Side-chain replacements in a minibinder against a Microbulbifer monooxygenase

The target is the antibiotic biosynthesis monooxygenase from Microbulbifer.

Target sequence: MNHNLFIIARISPKAEFFEQAKQAILSIVPNTLKEEGCLQFAVHEDGECLFLYEEWRSQEDLDKHYAMPYIAPIFEAYQEWLKEPVEINKLERLA

Starting minibinder sequence: PTLTINLMDGDVVRVPYDVDDADETIFEAVRDALERHGFDVVPEGEDEFAADIPGEKARVLFVQPDVVVILIGKTIQVFRRRPPHR

The predicted pose of the binder on its target:
Amino acid sequence: MNHNLFIIARISPKAEFFEQAKQAILSIVPNTLKEEGCLQFAVHEDGECLFLYEEWRSQEDLDKHYAMPYIAPIFEAYQEWLKEPVEINKLERLA
Amino acid sequence: PTLTINLMDGDVVRVPYDVDDADETIFEAVRDALERHGFDVVPEGEDEFAADIPGEKARVLFVQPDVVVILIGKTIQVFRRRPPHR
């Protein structure tokens, strides 16, 4: 039986690009929340990094999200803006 | 030009192409190269995705240990590392 996919993603922008990286991810939240397979998409920050708490119905739905046209410009900009690749942690829900 | 994919395990995949090649020809070359490195294309299903990003005809958008996202022409292609065999 398939179960929901839980993700915590850590985005580590270069300091000079932190605000731009933040605004870019915030700009796609409304569209992301409209995706049928997106059950949760919450953006947090600690002043240095951005943290995305995500819940997806399936891996297939997350892959569809990666292919959305509104995500591609962010992926491209992040190649310049991030000091390291996005860290994605796939999680199992315990409670 | 040559599409260069820097995989997270340190491997580098280089896919030469001609800018005059059809998008499908470029896709097939990229797919074949990534399959040799353990990545299979994720089927798009009935939905088609398109992006109009200025720049080269083939570009790497996102790389993770288990997924590579590539723009070829106006089409975004997702490749996922093959899961372990049962």
């Amino acid at each position: 039986m398939n179960h929901n996919l839980f993700i915590i993603a850590r985005i580590s922008p270069k300091a000079e690009f932190f605000e731009q990286a933040k605004q870019a991810i915030l700009s796609i939240v409304p569209n992301t929340l409209k995706e049928e397979g997106c059950l949760q998409f919450a953006v947090h920050e600690d002043g240095e990094c951005l943290f995305l708490y995500e819940e997806w119905r399936s891996q297939e739905d997350l892959d569809k999200h990666y292919a959305m046209p509104y995500i591609a410009p962010i992926f491209e900009a992040y190649q310049e803006w991030l000091k390291e690749p996005v860290e994605i942690n796939k999680l199992e829900r315990l409670a | 030009p040559t599409l260069t994919i820097n995989l997270m395990d340190g491997d580098v995949v280089r896919v030469p192409y001609d800018v005059d090649d059809a998008d499908e020809t470029i896709f097939e070359a990229v797919r074949d190269a990534l399959e040799r490195h353990g990545f299979d294309v994720v089927p798009e299903g009935e939905d088609e995705f398109a992006a109009d990003i200025p720049g080269e005809k083939a570009r790497v958008l996102f790389v993770q240990p288990d997924v590579v996202v590539i723009l070829i022409g106006k089409t975004i292609q997702v490749f996922r590392r093959r899961p372990p065999h049962r």

Nothing here is measured in an assay: the structures and all effects on binding are a model's predictions.

Step 1 makes two replacements in the binder, P43E and P84R, which together are predicted to enhance affinity over the starting design. P43, in strand 3, has no lasting contact with the target, whereas E43 lies against target D63 and K64, where the lysine may complement its negative charge. Loop position 84 has no steady partner as either proline or arginine. Elsewhere, binder L61 gains contact with target E76. This step alone cannot divide the credit. Both replacements are kept in the reference, meaning the best design so far, on which each new step is built.

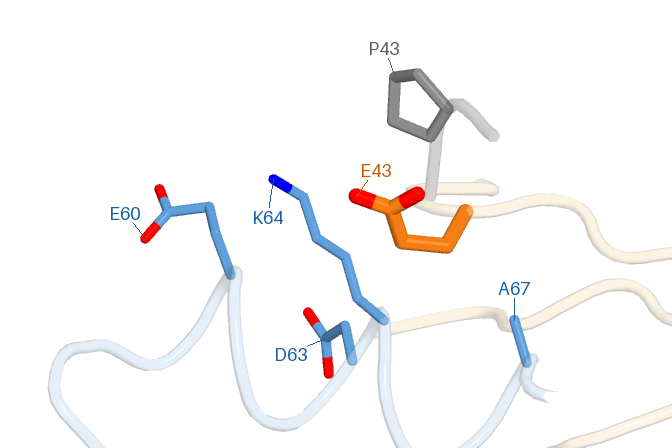
P43E near target E60, D63, K64 and A67, with the old binder laid onto the new pose, the old side chain gray, the new one orange and target residues blue. The close-ups each come from a single predicted structure, whose polar contacts are dashed; some don't hold up in repeat predictions, and the text doesn't count them.

Step 2 is D47R, and its predicted consequence is greatly weakened binding. The binder's loop residue D47 only grazes target P69 and A72. R47 keeps no steady contact, and the binder shifts on the target. A longer side chain of opposite charge may disturb the docking, although such light contacts hardly explain so large a loss.

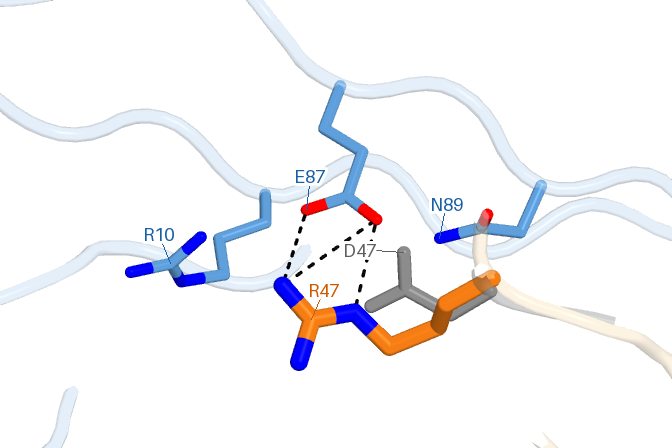
D47R with target R10, E87 and N89, the old binder overlaid on the new pose.

In step 3, the binder bearing E44I is expected to stick to the target about as well as the reference. Glutamate and isoleucine at this strand 3 position both just brush target A67, so the added hydrophobic surface probably has little to bury itself against. Binder D47 settles onto target P69 with no evident benefit, and E44 stays.

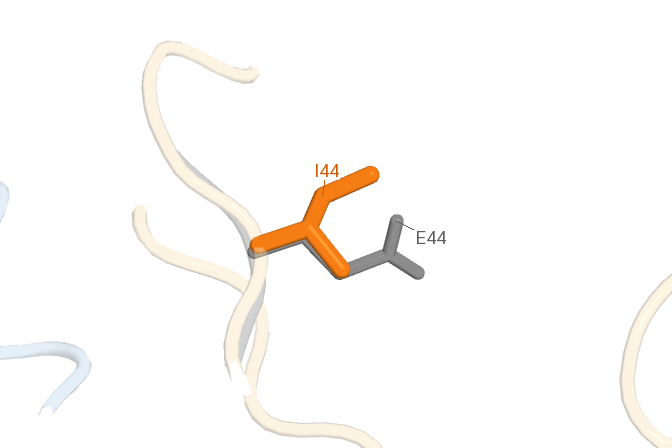
E44I, with no target residue near enough to draw.

Step 4, the reversal E43P, is predicted to reduce affinity compared with the reference. Proline gives up the contacts with target D63 and K64, and binder L61 loses target E76, although binder I53 picks up target A72. Because R84 remains in the binder, this comparison isolates a contribution from E43, which is retained.

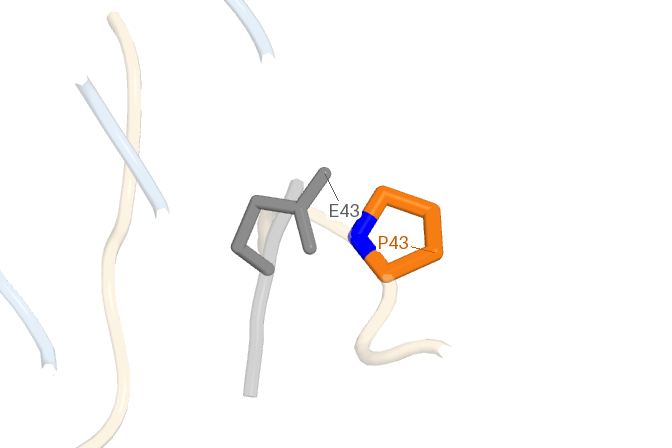
E43P, with the old binder overlaid on the new pose and no target residue within drawing range.

The computed consequence of R80Y, in step 5, is much weaker binding. R80, in binder strand 6, rests against target Q59 and D63 and forms a salt bridge with D63, despite the like charge of target K90 nearby. With tyrosine, the model cannot place the binder reliably. A neutral, rigid ring cannot supply that ion pair, which is a plausible cause.

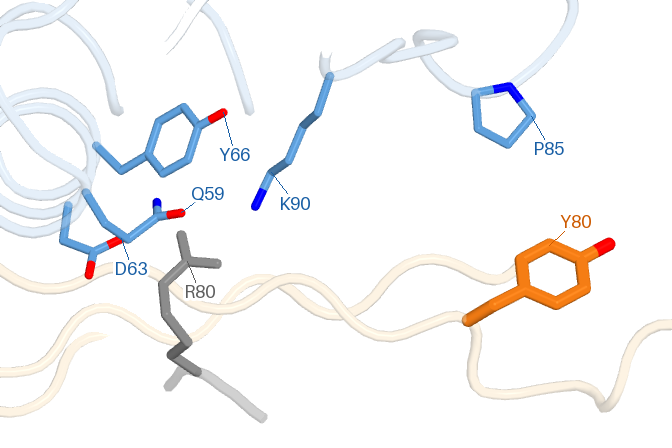
R80Y laid onto the earlier pose, beside target Q59, D63, Y66, P85 and K90.

In step 6, the binder bearing D66W and R80S is predicted to hold the target far less well than the reference. Binder loop residue D66 normally forms a salt bridge with target K90, so the pair removes the charges behind two bridges. No dependable arrangement of the complex emerges, and the loss cannot be assigned to either replacement alone.

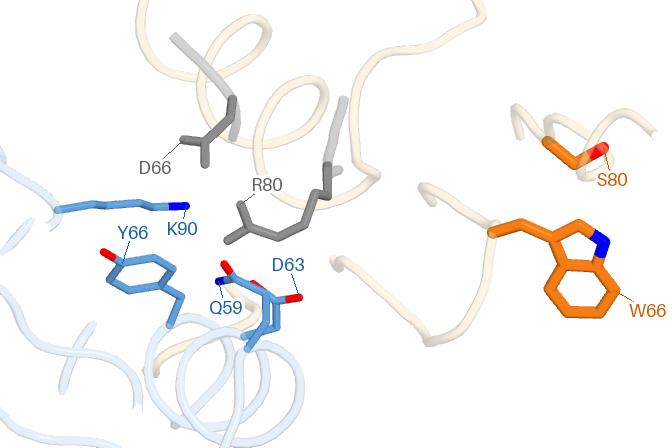
R80S and D66W laid onto the earlier pose, with target Q59, D63, Y66 and K90.

Step 7, R80K, is predicted to reduce affinity sharply. Lysine still touches target Q59 and D63 and still sits near target K90, but the salt bridge disappears, as does the contact of binder V78 with D63. Positive charge alone seems insufficient. The reach of arginine and the several hydrogen bond donors of its guanidinium group probably matter too.

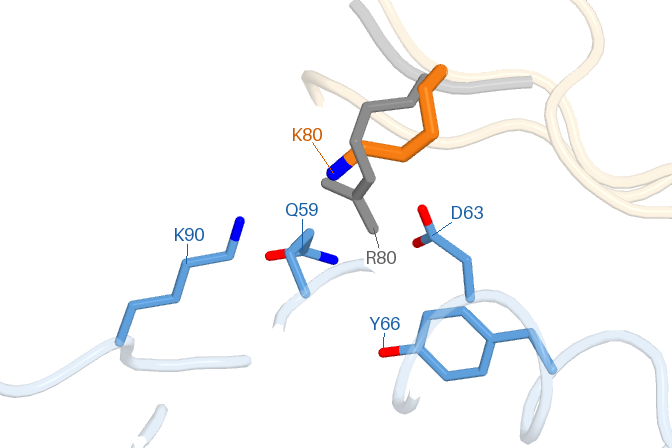
R80K beside target Q59, D63, Y66 and K90.

Step 8 is V78F, with severely weakened binding as the modelled result. V78, in binder strand 6, nestles against D63, Y66 and A67 on a target helix. The phenylalanine variant has no trustworthy placement, suggesting that a ring is too large for the space valine fills.

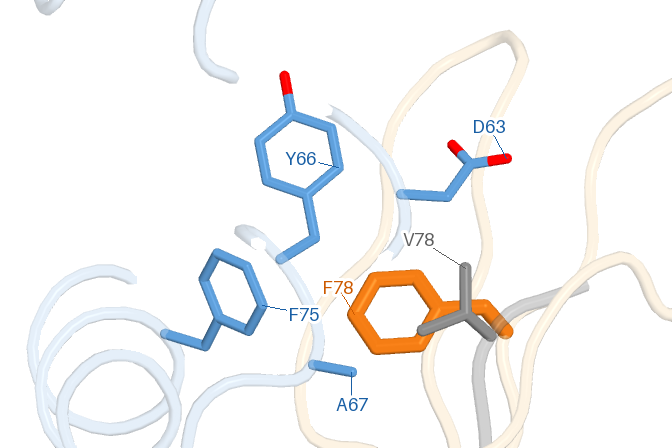
V78F with target D63, Y66, A67 and F75.

In step 9, the binder bearing V42K is predicted to stick better than the reference. V42, in strand 3, lies against target D63, while K42 only skims it. A positive charge near this acidic residue may be favorable, but no salt bridge appears, and the contacts alone do not explain the gain. K42 joins the reference.

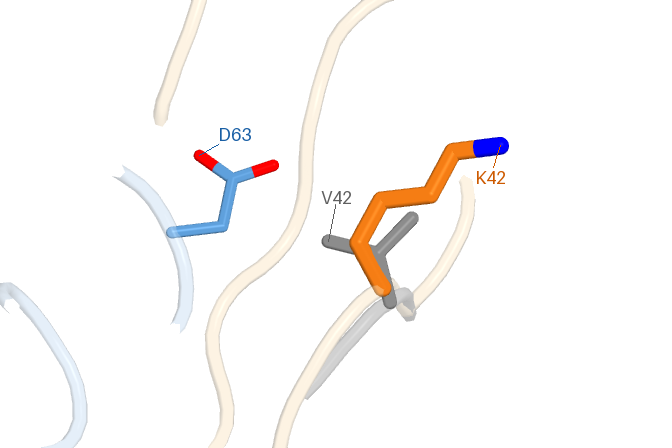
V42K next to target D63.

Step 10 repeats R80Y on the updated reference and is again predicted to reduce affinity greatly. The arginine that touches target Q59 and pairs with target D63 is gone, and the binder's position becomes uncertain. The new lysine at binder position 42 apparently cannot stand in for it.

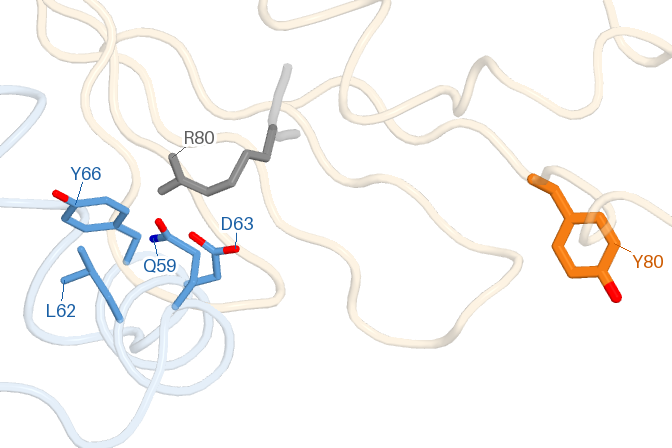
R80Y laid onto the earlier pose, near target Q59, L62, D63 and Y66.

Step 11 combines F62Q with R80P, and the expected consequence is far weaker binding. F62, in binder strand 4, sits in a hydrophobic patch formed by target Y66, F75, V86 and I88. Glutamine offers that patch a polar amide, while proline removes the bridge to target D63 and may distort binder strand 6. The model finds no convincing complex, and either change could be responsible.

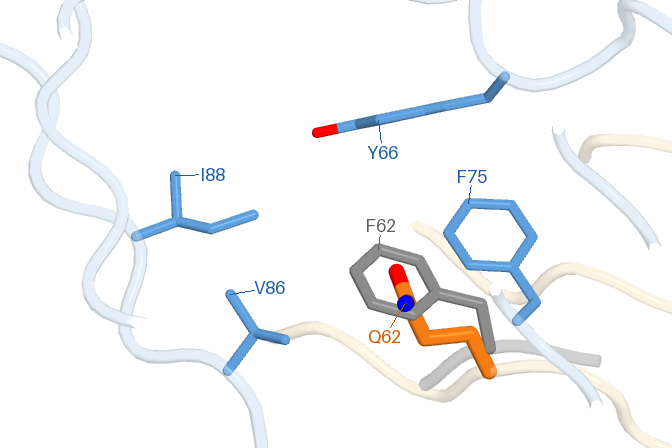
F62Q laid onto the earlier pose, facing target Y66, F75, V86 and I88.

In step 12, the binder bearing I53P is computed to bind better than the reference. Neither residue at this loop position makes a steady contact with the target in this comparison, so the contacts offer no explanation. Proline may restrict the loop to a useful shape, but that is conjecture. P53 is carried forward.

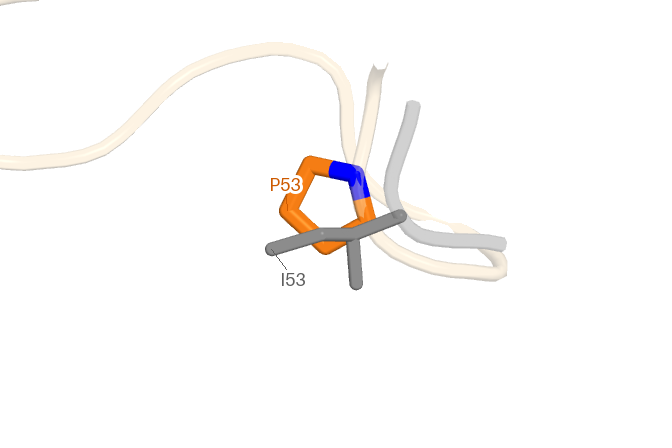
I53P, with no target residue close enough to show.

Step 13, R80T, is predicted to lower affinity far below that of the reference. The short threonine hardly reaches target D63, losing both the salt bridge and the contact with target Q59. Binder D47 also leaves target P69, and binder V69 leaves target F75, which suggests that the arginine helps seat the wider interface.

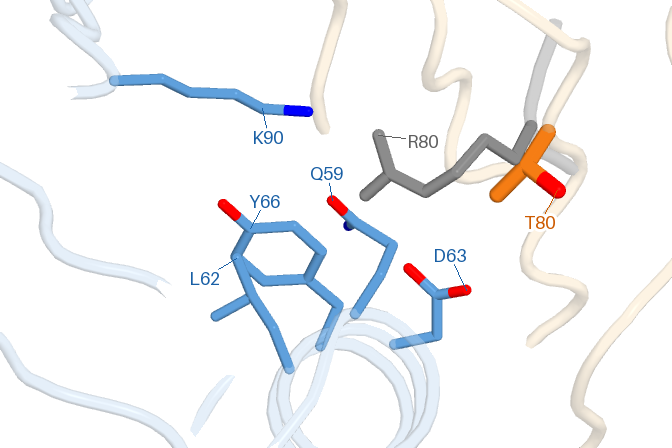
R80T among target Q59, L62, D63, Y66 and K90.

Step 14 pairs D47Y with R80T, and the predicted result is much weakened binding. Binder Y47 trades the aspartate's contact with target P69 for contacts with target A72 and P73, while binder T80 again only brushes target D63. The new aromatic contacts do not rescue the design. Since R80T is very costly by itself, the value of tyrosine alone remains unknown.

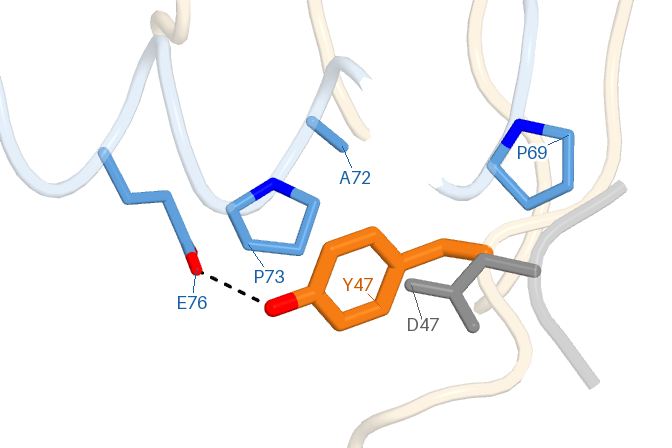
D47Y with target P69, A72, P73 and E76.

In step 15, the binder bearing L61F is expected to stick far worse than the reference. L61, in strand 4, fits against target A72, F75 and E76, and its backbone forms a hydrogen bond with target Q79. With phenylalanine, the model settles on no reliable docking. Both side chains are hydrophobic, so size and shape are the likely problem.

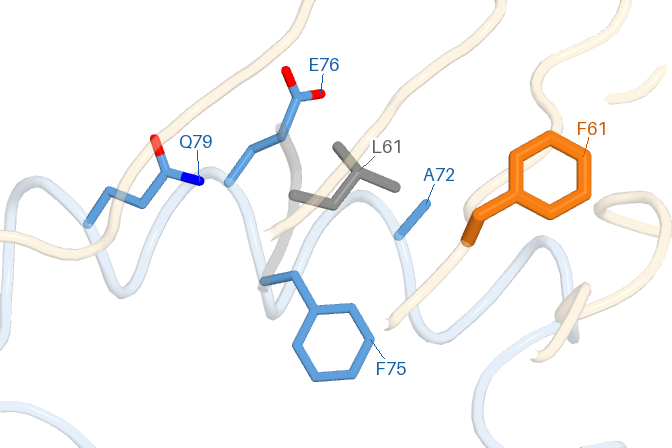
L61F laid onto the earlier pose, beside target A72, F75, E76 and Q79.

Step 16, the reversal K42V, is predicted to reduce affinity. In this background both lysine and valine lie against target D63, but with valine, binder R80 loses its close packing against D63 while keeping the salt bridge. The result agrees with step 9 and suggests a benefit from positive charge here, so K42 stays.

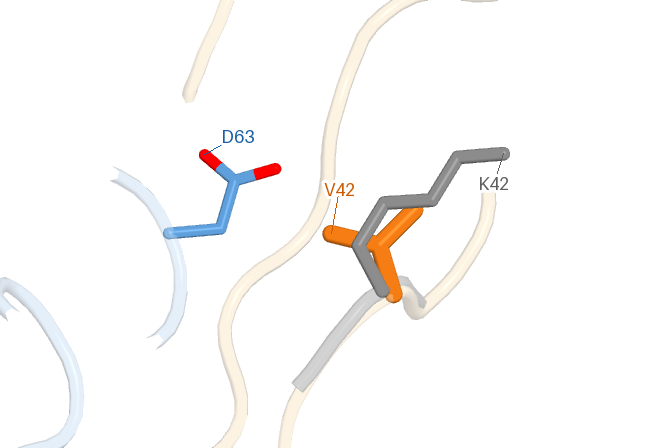
K42V next to target D63.

Step 17 introduces H37Y and F62L, and the computed consequence is a large loss of binding. Position 37, in binder helix 1, has no steady target contact before or after. Binder L62 keeps target Y66 and F75 but no longer reaches V86 and I88. The hydrogen bond from binder L61 to target Q79 and the contact of binder D47 with target P69 also vanish, although binder V69 gains target Y66. The contacts point toward an underfilled hydrophobic patch, but F62L is not tested alone.

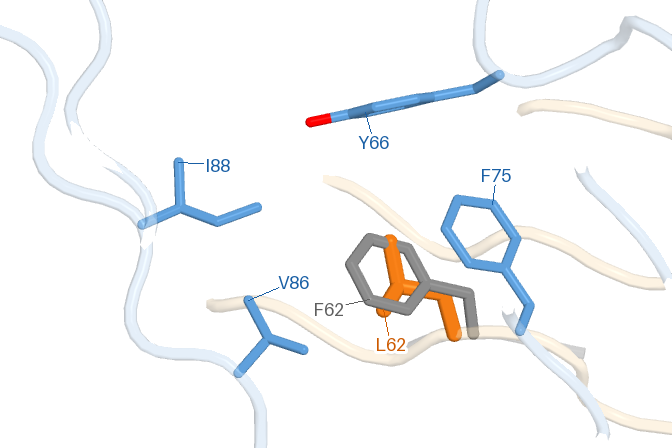
F62L facing target Y66, F75, V86 and I88.

In step 18, the binder bearing L61F and R80A is predicted to bind much more poorly than the reference. The leucine that fits target A72, F75 and E76 becomes bulkier, and alanine cannot bridge to target D63. The binder's placement is unresolved, as with L61F alone, so the separate cost of alanine cannot be judged.

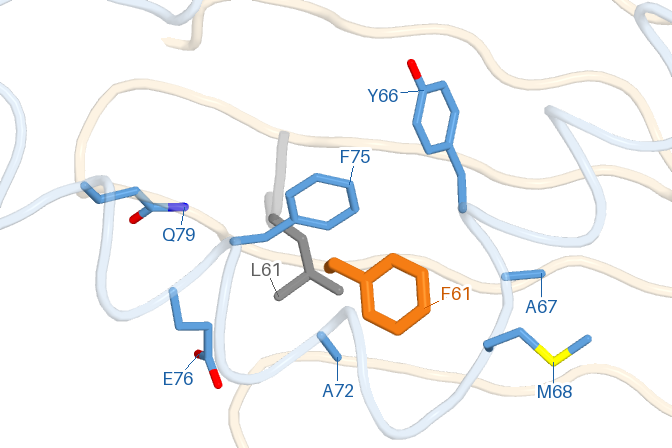
L61F laid onto the earlier pose, with target Y66, A67, M68, A72, F75, E76 and Q79.

Step 19, V78L, is predicted to reduce affinity drastically. Valine fits against target D63, Y66 and A67, whereas the leucine variant yields no credible complex. Leucine adds only one carbon and moves the branch away from the backbone. Together with V78F, this suggests a tight site that suits a small, beta-branched residue.

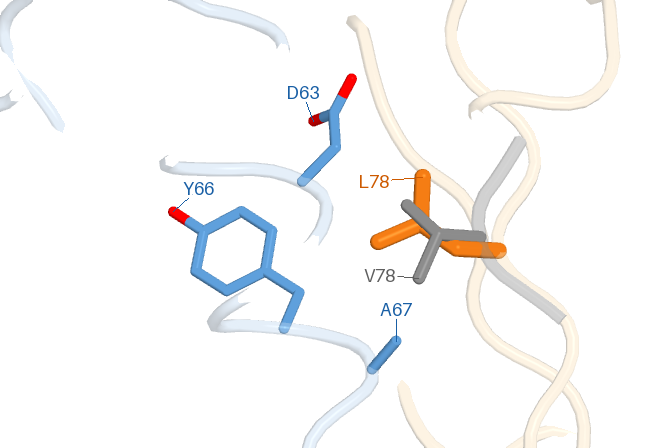
V78L laid onto the earlier pose, against target D63, Y66 and A67.

The best design overall is the reference established in step 12, which carries V42K, P43E, I53P and P84R. It is predicted to bind far better than the starting design, and its interface is modelled with confidence.

Final sequence: PTLTINLMDGDVVRVPYDVDDADETIFEAVRDALERHGFDVKEEGEDEFAADPPGEKARVLFVQPDVVVILIGKTIQVFRRRPRHR

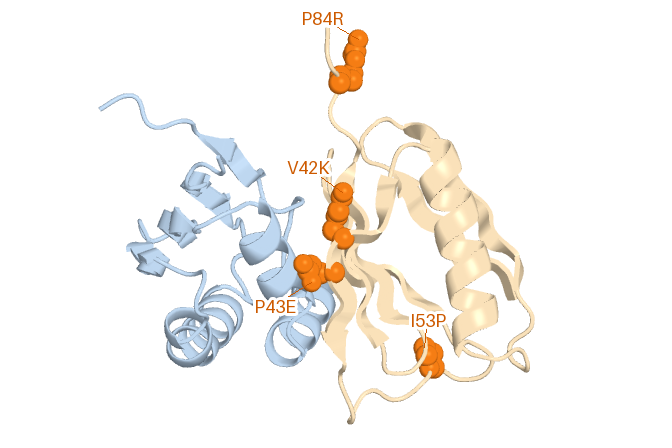
The whole final complex, with the target pale blue, the binder pale orange and the side chains that differ from the start as orange spheres.

The predictions favor a binder whose strands present closely fitted hydrophobic side chains: leucine at 61 against target A72, F75 and E76, a compact valine at 78 against target D63, Y66 and A67, and phenylalanine at 62 spanning target Y66, F75, V86 and I88, though the evidence at 62 comes only from paired replacements. Around this core, binder R59 and D66 form salt bridges with target E76 and K90, the backbone of binder V60 and L61 bonds to target Q79, and binder Q64 bonds to the backbone of target V86. These polar contacts persist in the final model but are not individually tested.

Near target D63, the predictions favor arginine at binder position 80, supported by lysine at 42 and by glutamate at 43, which also touches target K64. Proline at binder position 53 is favored without any steady contact. They disfavor larger side chains at binder positions 61 and 78, arginine at 47, and every substitute tried for R80, even lysine.